The binder covers a stretch of β-strands, with adjoining loops and a short piece of helix, on a DUF3850 domain-containing protein from Klebsiella pneumoniae. It is a mixed surface, with exposed hydrophobic side chains lying among charged ones, and the binder is an 86-residue miniprotein. All structures and binding effects here are computed, and none has been measured.

Target sequence: MTKSTITREPITHDLKIYPELFSAVCTGVKRAELRKNDRDYRVGDTLHLMETPRGSCHQTGEFINVKITHIADVGEWMPGYVLLSVELQERRKAAEPELKPANLANKFYERYPLATFKSDSERAEAFGYFMAGAELQCFGEFIKYEDLCGDE

Starting binder sequence: GELRRVPNGFVYAAIVEFRGRKAFITLEPWPDDGADPDSPNLEDYDEQYVSVVILDEDGKAVEQFEEEVKDLDPEAAVARALARAQ

Backbone model:
Amino acid sequence: MTKSTITREPITHDLKIYPELFSAVCTGVKRAELRKNDRDYRVGDTLHLMETPRGSCHQTGEFINVKITHIADVGEWMPGYVLLSVELQERRKAAEPELKPANLANKFYERYPLATFKSDSERAEAFGYFMAGAELQCFGEFIKYEDLCGDE
Amino acid sequence: GELRRVPNGFVYAAIVEFRGRKAFITLEPWPDDGADPDSPNLEDYDEQYVSVVILDEDGKAVEQFEEEVKDLDPEAAVARALARAQ
């Protein structure tokens, strides 16, 4: 090999990606990225995937780096395209703790059917205690009930 | 179109026509559900990650949508992608 060191150290390619695809890469369910072969993609290169809403020229600021592990020519279906197999390079952004009121309500009513209670007032009180426990477990502190709706 | 395995070893692909539109569909099956790579049968997969690339009349990619599905129905996936593109 007579080419100099500039022939190719691994490089990083900056690419935009729609939010639902970004999410799938971050969770590991999406391990292949379809791209036009208009760059010098090579195994060992990094894709810098920048989350960008559809129809927007503005990125969200979220990104993930993935390493190209394999390049498949898919030209028989899509001329000029490649399917880039990728492996996560960075830890995924950790999910923030989240209280899921609908799921918790469903579980509460499964455990304590309506017939368990003498009145709607008794049930509402029991549900309130149940949710307070869930809030403490999730956040390490209680939150105001009105803030659970998330409508604002 | 008929699904065929991509040379990357784990993705399957096809061109599908639906209601006068063409789409490039890829399937990424879960490794635990493994199909025989030499004799794939879509009915052997329980869960799949599906990508749908909507194509224009010149075969150029217009838009891409993806989803996780339990049952693959290529025409239904294309129909959903077309609705989202509007």

In the starting model, binder Val6, Ala13, Ile15 and Phe24 gather around target Trp77, while the binder's fourth strand runs past target Leu21 and Arg54. Each round mutates the binder and compares the result with the reference, the best design so far, which to begin with is the starting sequence.

Incorporating tyrosine in place of Gln64 is predicted to reduce affinity sharply. Gln64, on the fourth strand, hydrogen-bonds through its backbone to target Arg54. Tyrosine has the same backbone, yet the variant cannot be docked with confidence, so the bulky ring may disturb how this strand lies against the target.

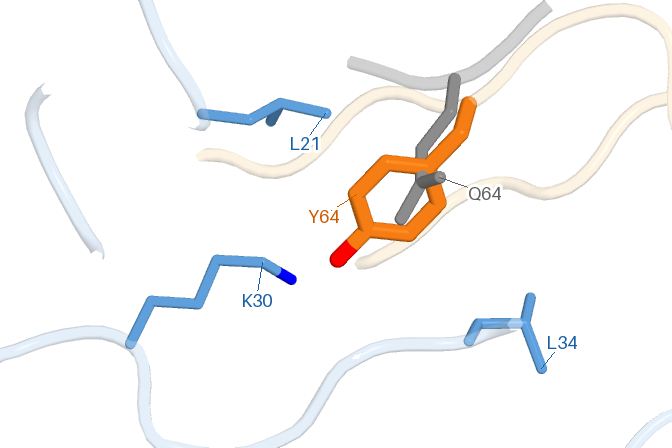
Tyrosine in place of Gln64, overlaid on the reference pose near target Leu21, Lys30 and Leu34, with the old side chain gray, the new one orange and target residues blue. Each close-up shows one of several predicted models, with close polar atoms joined by dashes; the discussion ignores those that don't recur across predictions.

With leucine in place of Glu28, the modelled complex is far less stable. From the second strand, Glu28 lies against target Lys30 and Arg31 and hydrogen-bonds to the backbone of Arg31. A leucine side chain cannot make that bond, which may be why no reliable binding mode emerges.

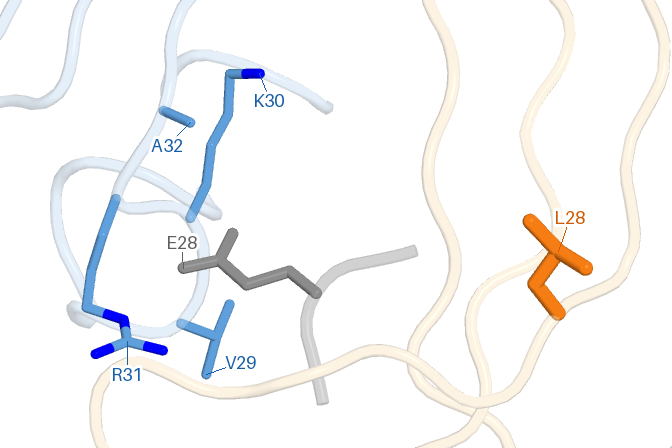
Leucine in place of Glu28, overlaid on the reference pose beside target Val29, Lys30, Arg31 and Ala32.

Methionine in place of Ala13 likely makes a much looser binder than the reference. The alanine's methyl group, on the first strand, already touches target Trp77. Methionine leaves the binder's position uncertain, suggesting there is little room for a longer chain, even a hydrophobic one.

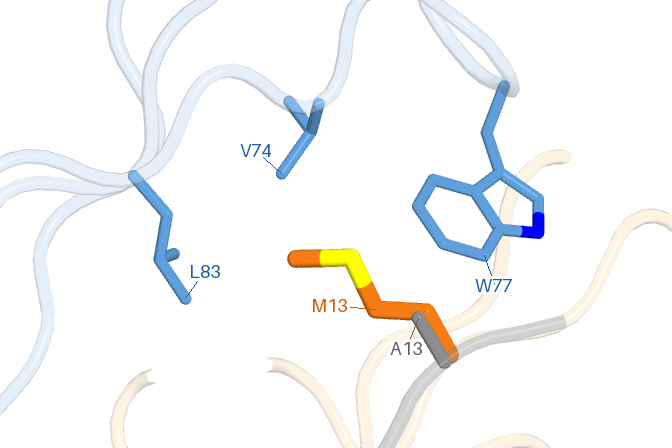
Methionine in place of Ala13, with target Val74, Trp77 and Leu83.

Introducing serine in place of Arg4, leucine in place of Ala14 and glycine in place of Ala61 cuts predicted affinity severely. Arg4, in a loop, forms a salt bridge with target Glu76 and leans on Trp77, whereas Ala14 only grazes target Trp77, and Ala61 target Met78 and Tyr81. The variant has no dependable placement. Losing the arginine is a plausible cause, but the mutations are not tested separately.

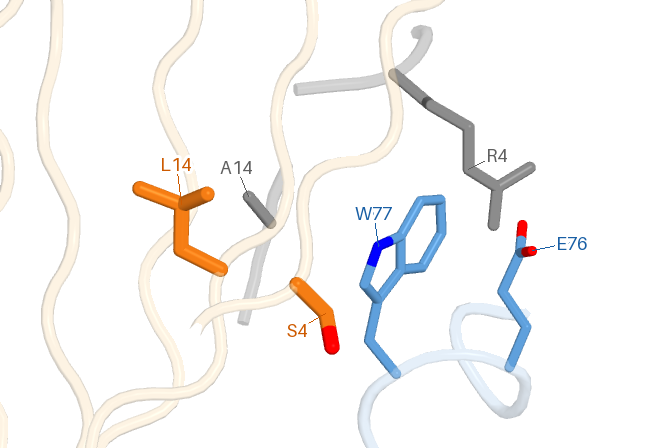
Serine in place of Arg4 and leucine in place of Ala14, overlaid on the reference pose near target Glu76 and Trp77.

Following a switch to threonine in place of Glu28, the complex is computed to be much less stable. Threonine can hydrogen-bond, but it is short and uncharged and probably cannot reach the backbone of target Arg31 as glutamate does. The model finds no convincing fit.

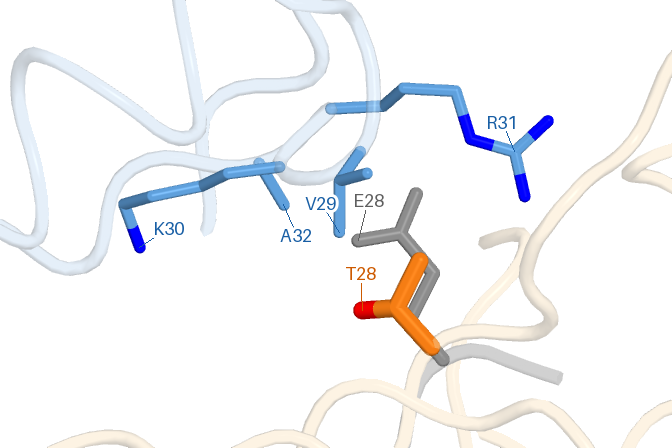
Threonine in place of Glu28, facing target Val29, Lys30, Arg31 and Ala32.

Glutamate in place of Leu55 likely loosens binding a great deal. Leu55, on the third strand, only brushes target Met78, yet the variant's docking becomes unreliable. So light a contact hardly explains this, though a charge may sit badly beside the methionine or unsettle the binder's own packing.

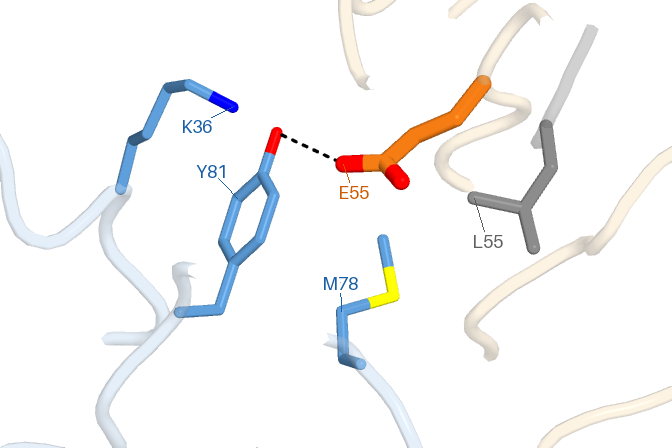
Glutamate in place of Leu55, near target Lys36, Met78 and Tyr81.

Incorporating serine in place of Glu28 is expected to lower affinity steeply. The small hydroxyl side chain offers neither glutamate's reach toward the backbone of target Arg31 nor its negative charge beside Lys30 and Arg31. No trustworthy arrangement appears, so polarity alone seems insufficient.

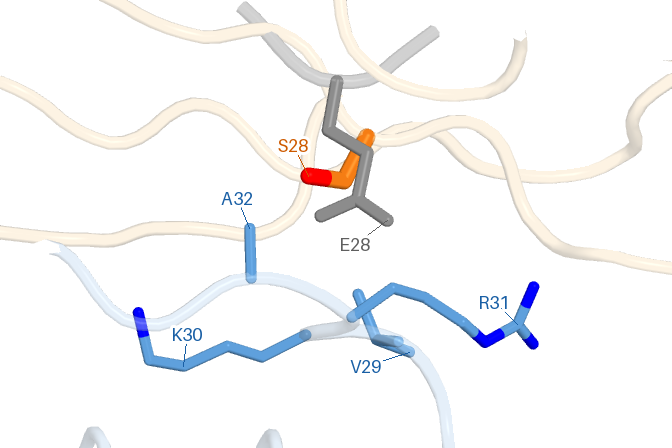
Serine in place of Glu28, alongside target Val29, Lys30, Arg31 and Ala32.

With lysine in place of Tyr49, the predicted complex is far less stable. The tyrosine, on the third strand, spreads its ring across target Ala24, Val29 and Lys30. Lysine trades that flat face for a flexible chain and brings a positive charge near target Lys30, and either could explain why the binder no longer settles.

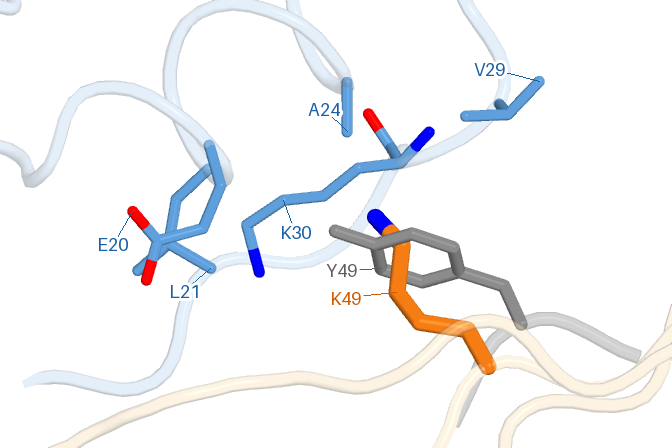
Lysine in place of Tyr49, overlaid on the reference pose near target Ala24, Val29 and Lys30.

Isoleucine in place of Glu28 likely gives a far weaker binder. Like leucine, it offers the backbone of target Arg31 no partner, and its docking is also uncertain. With both hydrophobic and small polar replacements faring badly, the site appears to want glutamate's combination of length and a carboxylate.

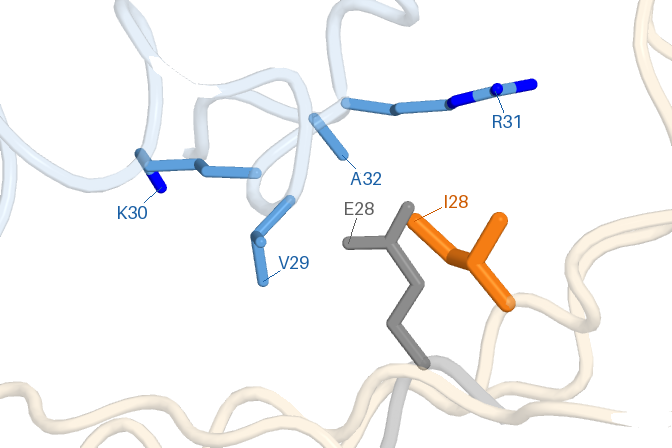
Isoleucine in place of Glu28, opposite target Val29, Lys30, Arg31 and Ala32.

Introducing aspartate in place of Gly9, arginine in place of Trp30 and lysine in place of Asp32 boosts predicted affinity. All three sit in loops. Asp9 rests against target Ala72, where the glycine had no lasting contact, and nearby binder Pro7 now meets target Trp77. Arg30 only skims target Val29, which the tryptophan packed against, and position 32 has no stable contact before or after. The gain might come from a better-seated loop around Asp9, but no mutation can be credited alone. All three are carried into the new reference.

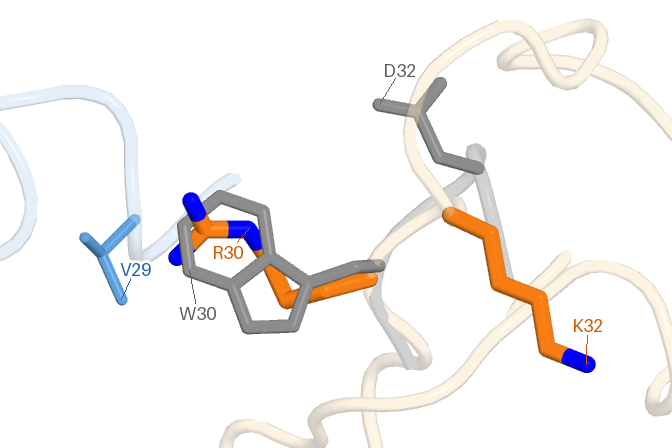
Arginine in place of Trp30 and lysine in place of Asp32, with target Val29.

Following the introduction of tryptophan in place of Phe24, the modelled complex is much less stable. In the reference, this second-strand phenylalanine nestles among target Leu34, Val74, Trp77 and Met78. The larger indole probably overfills a snug hydrophobic site, and the variant has no well-defined fit.

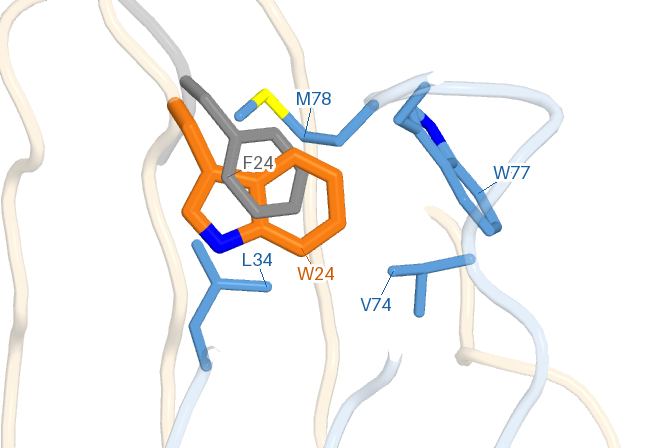
Tryptophan in place of Phe24, among target Leu34, Val74, Trp77 and Met78.

Glutamate in place of Tyr49 likely makes the binder far looser than the reference. An acid might in principle pair with target Lys30, but it gives up the ring that also covers Ala24 and Val29, and the binder is not placed reliably. Since both charges fare badly here, lost packing is the simpler explanation.

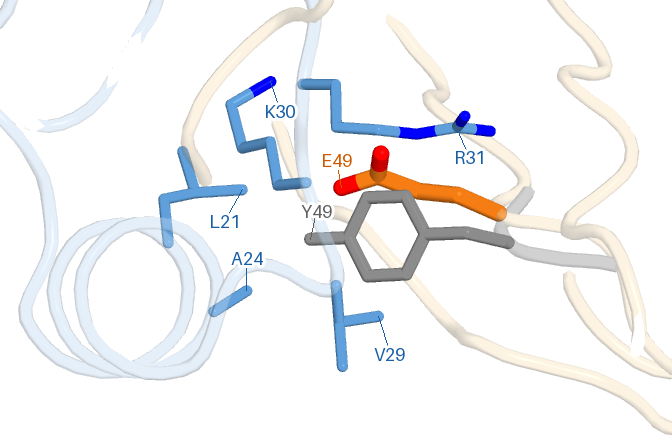
Glutamate in place of Tyr49, overlaid on the reference pose near target Ala24, Val29, Lys30 and Arg31.

Incorporating valine in place of Tyr49 is predicted to reduce affinity greatly. Valine is hydrophobic but probably too small to span target Ala24, Val29 and Lys30, and the docking is again unresolved. Taken with lysine and glutamate, this points to a need for the broad aromatic ring.

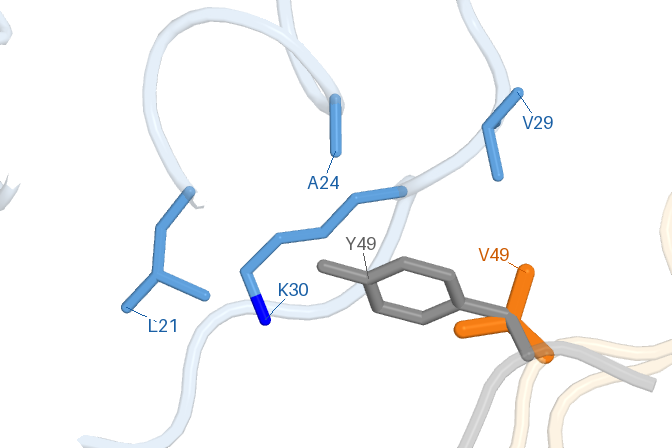
Valine in place of Tyr49, beside target Leu21, Ala24, Val29 and Lys30.

With tryptophan in place of Phe10, the complex is computed to be more stable. This loop residue keeps its packing against target Arg31 and adds a hydrogen bond to target Ser85. The indole has an NH donor that phenylalanine lacks, which plausibly suits a site with a hydroxyl at its edge. Trp10 joins the reference.

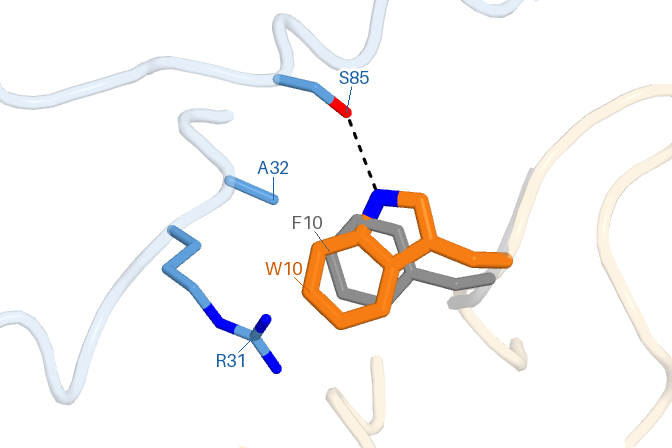
Tryptophan in place of Phe10, with target Arg31, Ala32 and Ser85.

Asparagine in place of Ser51 likely makes a tighter binder. The serine, on the third strand, has no persistent contact with the target, while the longer asparagine just reaches target Leu21 and Lys30. It may fill a small gap, although such faint contacts do not fully account for the gain. Asn51 is kept.

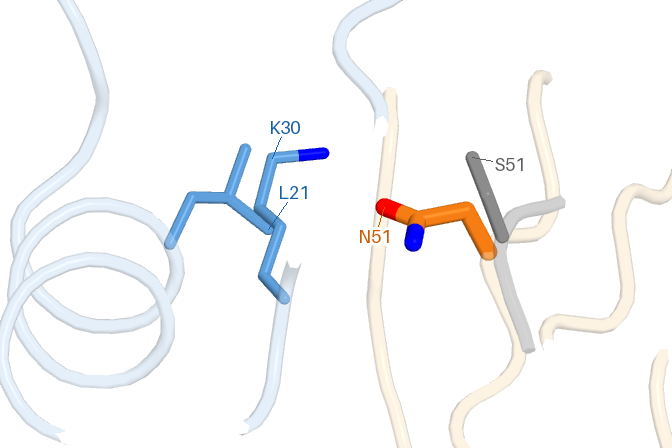
Asparagine in place of Ser51, near target Leu21 and Lys30.

Introducing valine in place of Ala61 lowers predicted affinity, though less drastically than the earlier losses. The alanine, in a loop, lightly touches target Met78 and Tyr81, whereas valine packs properly against Tyr81. The contacts do not explain the loss, but a β-branched residue may strain the loop. Ala61 stays.

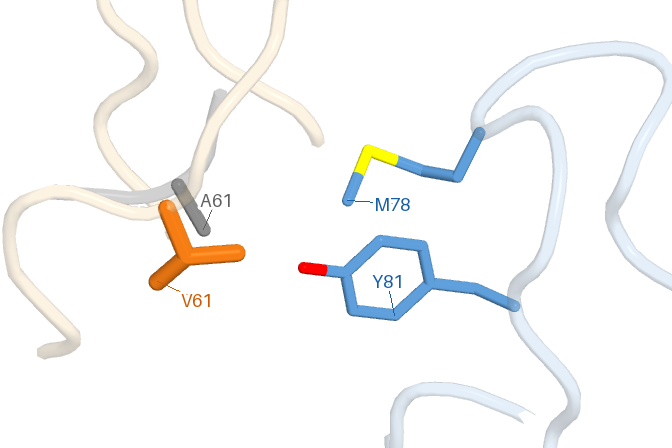
Valine in place of Ala61, next to target Met78 and Tyr81.

With threonine in place of Asn8, leucine in place of Trp10 and asparagine in place of Glu68, the modelled complex is far less stable. In the reference, the backbone of Asn8 hydrogen-bonds to target His70, Trp10 engages target Arg31 and Ser85, and Glu68, on the fourth strand, lies against target Val29. The variant yields no credible docking. Leucine cannot keep the bond to Ser85, but any of the three mutations could be responsible.

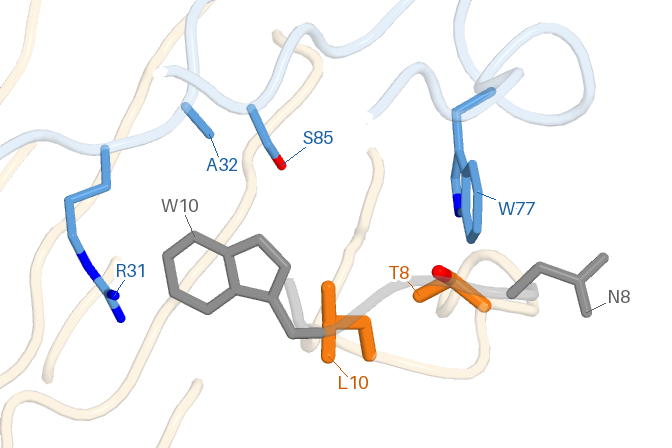
Leucine in place of Trp10 and threonine in place of Asn8, overlaid on the reference pose near target Arg31, Ala32, Trp77 and Ser85.

Lysine in place of Gln64 likely weakens binding by a wide margin. In the current reference, Gln64 packs against target Leu21 as well as making its backbone bond to target Arg54. Lysine, like tyrosine, leaves the binding mode in doubt, so glutamine's moderate size and neutral amide may be what lets this strand sit properly.

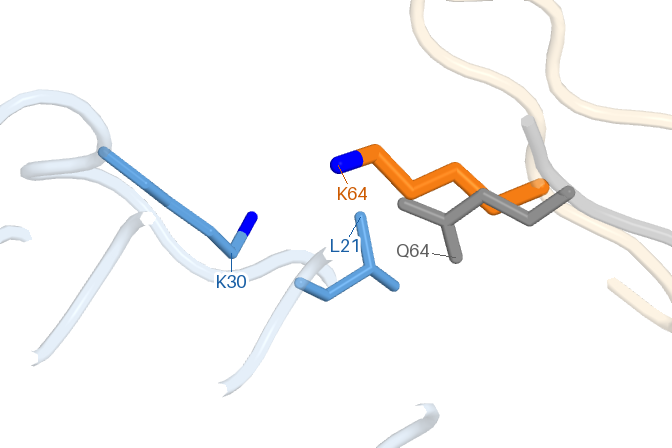
Lysine in place of Gln64, overlaid on the reference pose beside target Leu21 and Lys30.

Incorporating leucine in place of Phe65 is expected to reduce affinity heavily. The fourth-strand phenylalanine lies against target Arg54, and leucine does not hold that contact. Binder Gln64 also loses its packing on target Leu21, and binder Glu66 its packing on target Glu20. A new salt bridge from Glu66 to target Lys30 and a contact from binder Asp9 to target His70 do not compensate. The ring may steady the whole strand, perhaps through a cation–π interaction with the arginine.

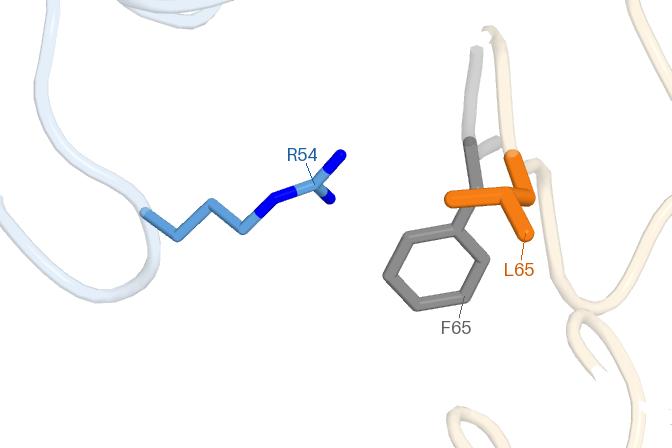
Leucine in place of Phe65, with target Arg54.

The best design is therefore the reference that carries Asp9, Trp10, Arg30, Lys32 and Asn51. It is predicted to bind far better than the starting design, and its interface is modelled with confidence.

Final binder sequence: GELRRVPNDWVYAAIVEFRGRKAFITLEPRPKDGADPDSPNLEDYDEQYVNVVILDEDGKAVEQFEEEVKDLDPEAAVARALARAQ

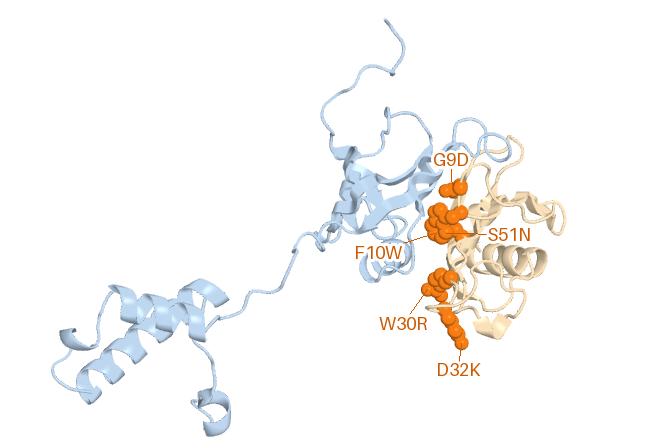
The final complex, with the target pale blue, the binder pale orange and the side chains that differ from the start shown as orange spheres.

The predictions favor a binder that fits closely around target Trp77 and its hydrophobic neighbours. That means a small residue at binder position 13 and phenylalanine at 24, supported by Val6, Pro7 and Ile15, with Leu55 against target Met78 and Arg4 paired with target Glu76. Along target Val29 to Ala32, they favor tyrosine at 49 for broad packing and glutamate at 28, which in the final model hydrogen-bonds to the backbone of target Arg31 and Ala32. Tryptophan at 10 adds a ring that can also donate a hydrogen bond to target Ser85. At target Arg54, the preferred partners are Gln64 and Phe65, with binder Glu63 supplying a salt bridge. Asparagine is favored over serine at 51, while Asp9, Arg30 and Lys32 are supported only as a set.

The predictions argue against extra bulk at binder positions 13, 24 and 61, shorter or hydrophobic substitutes for Glu28, an acid at 55, tyrosine or lysine at 64, and giving up the aromatic ring at 49 or 65. The modelled gains come from loops and lightly engaged positions, with the main strand contacts left intact.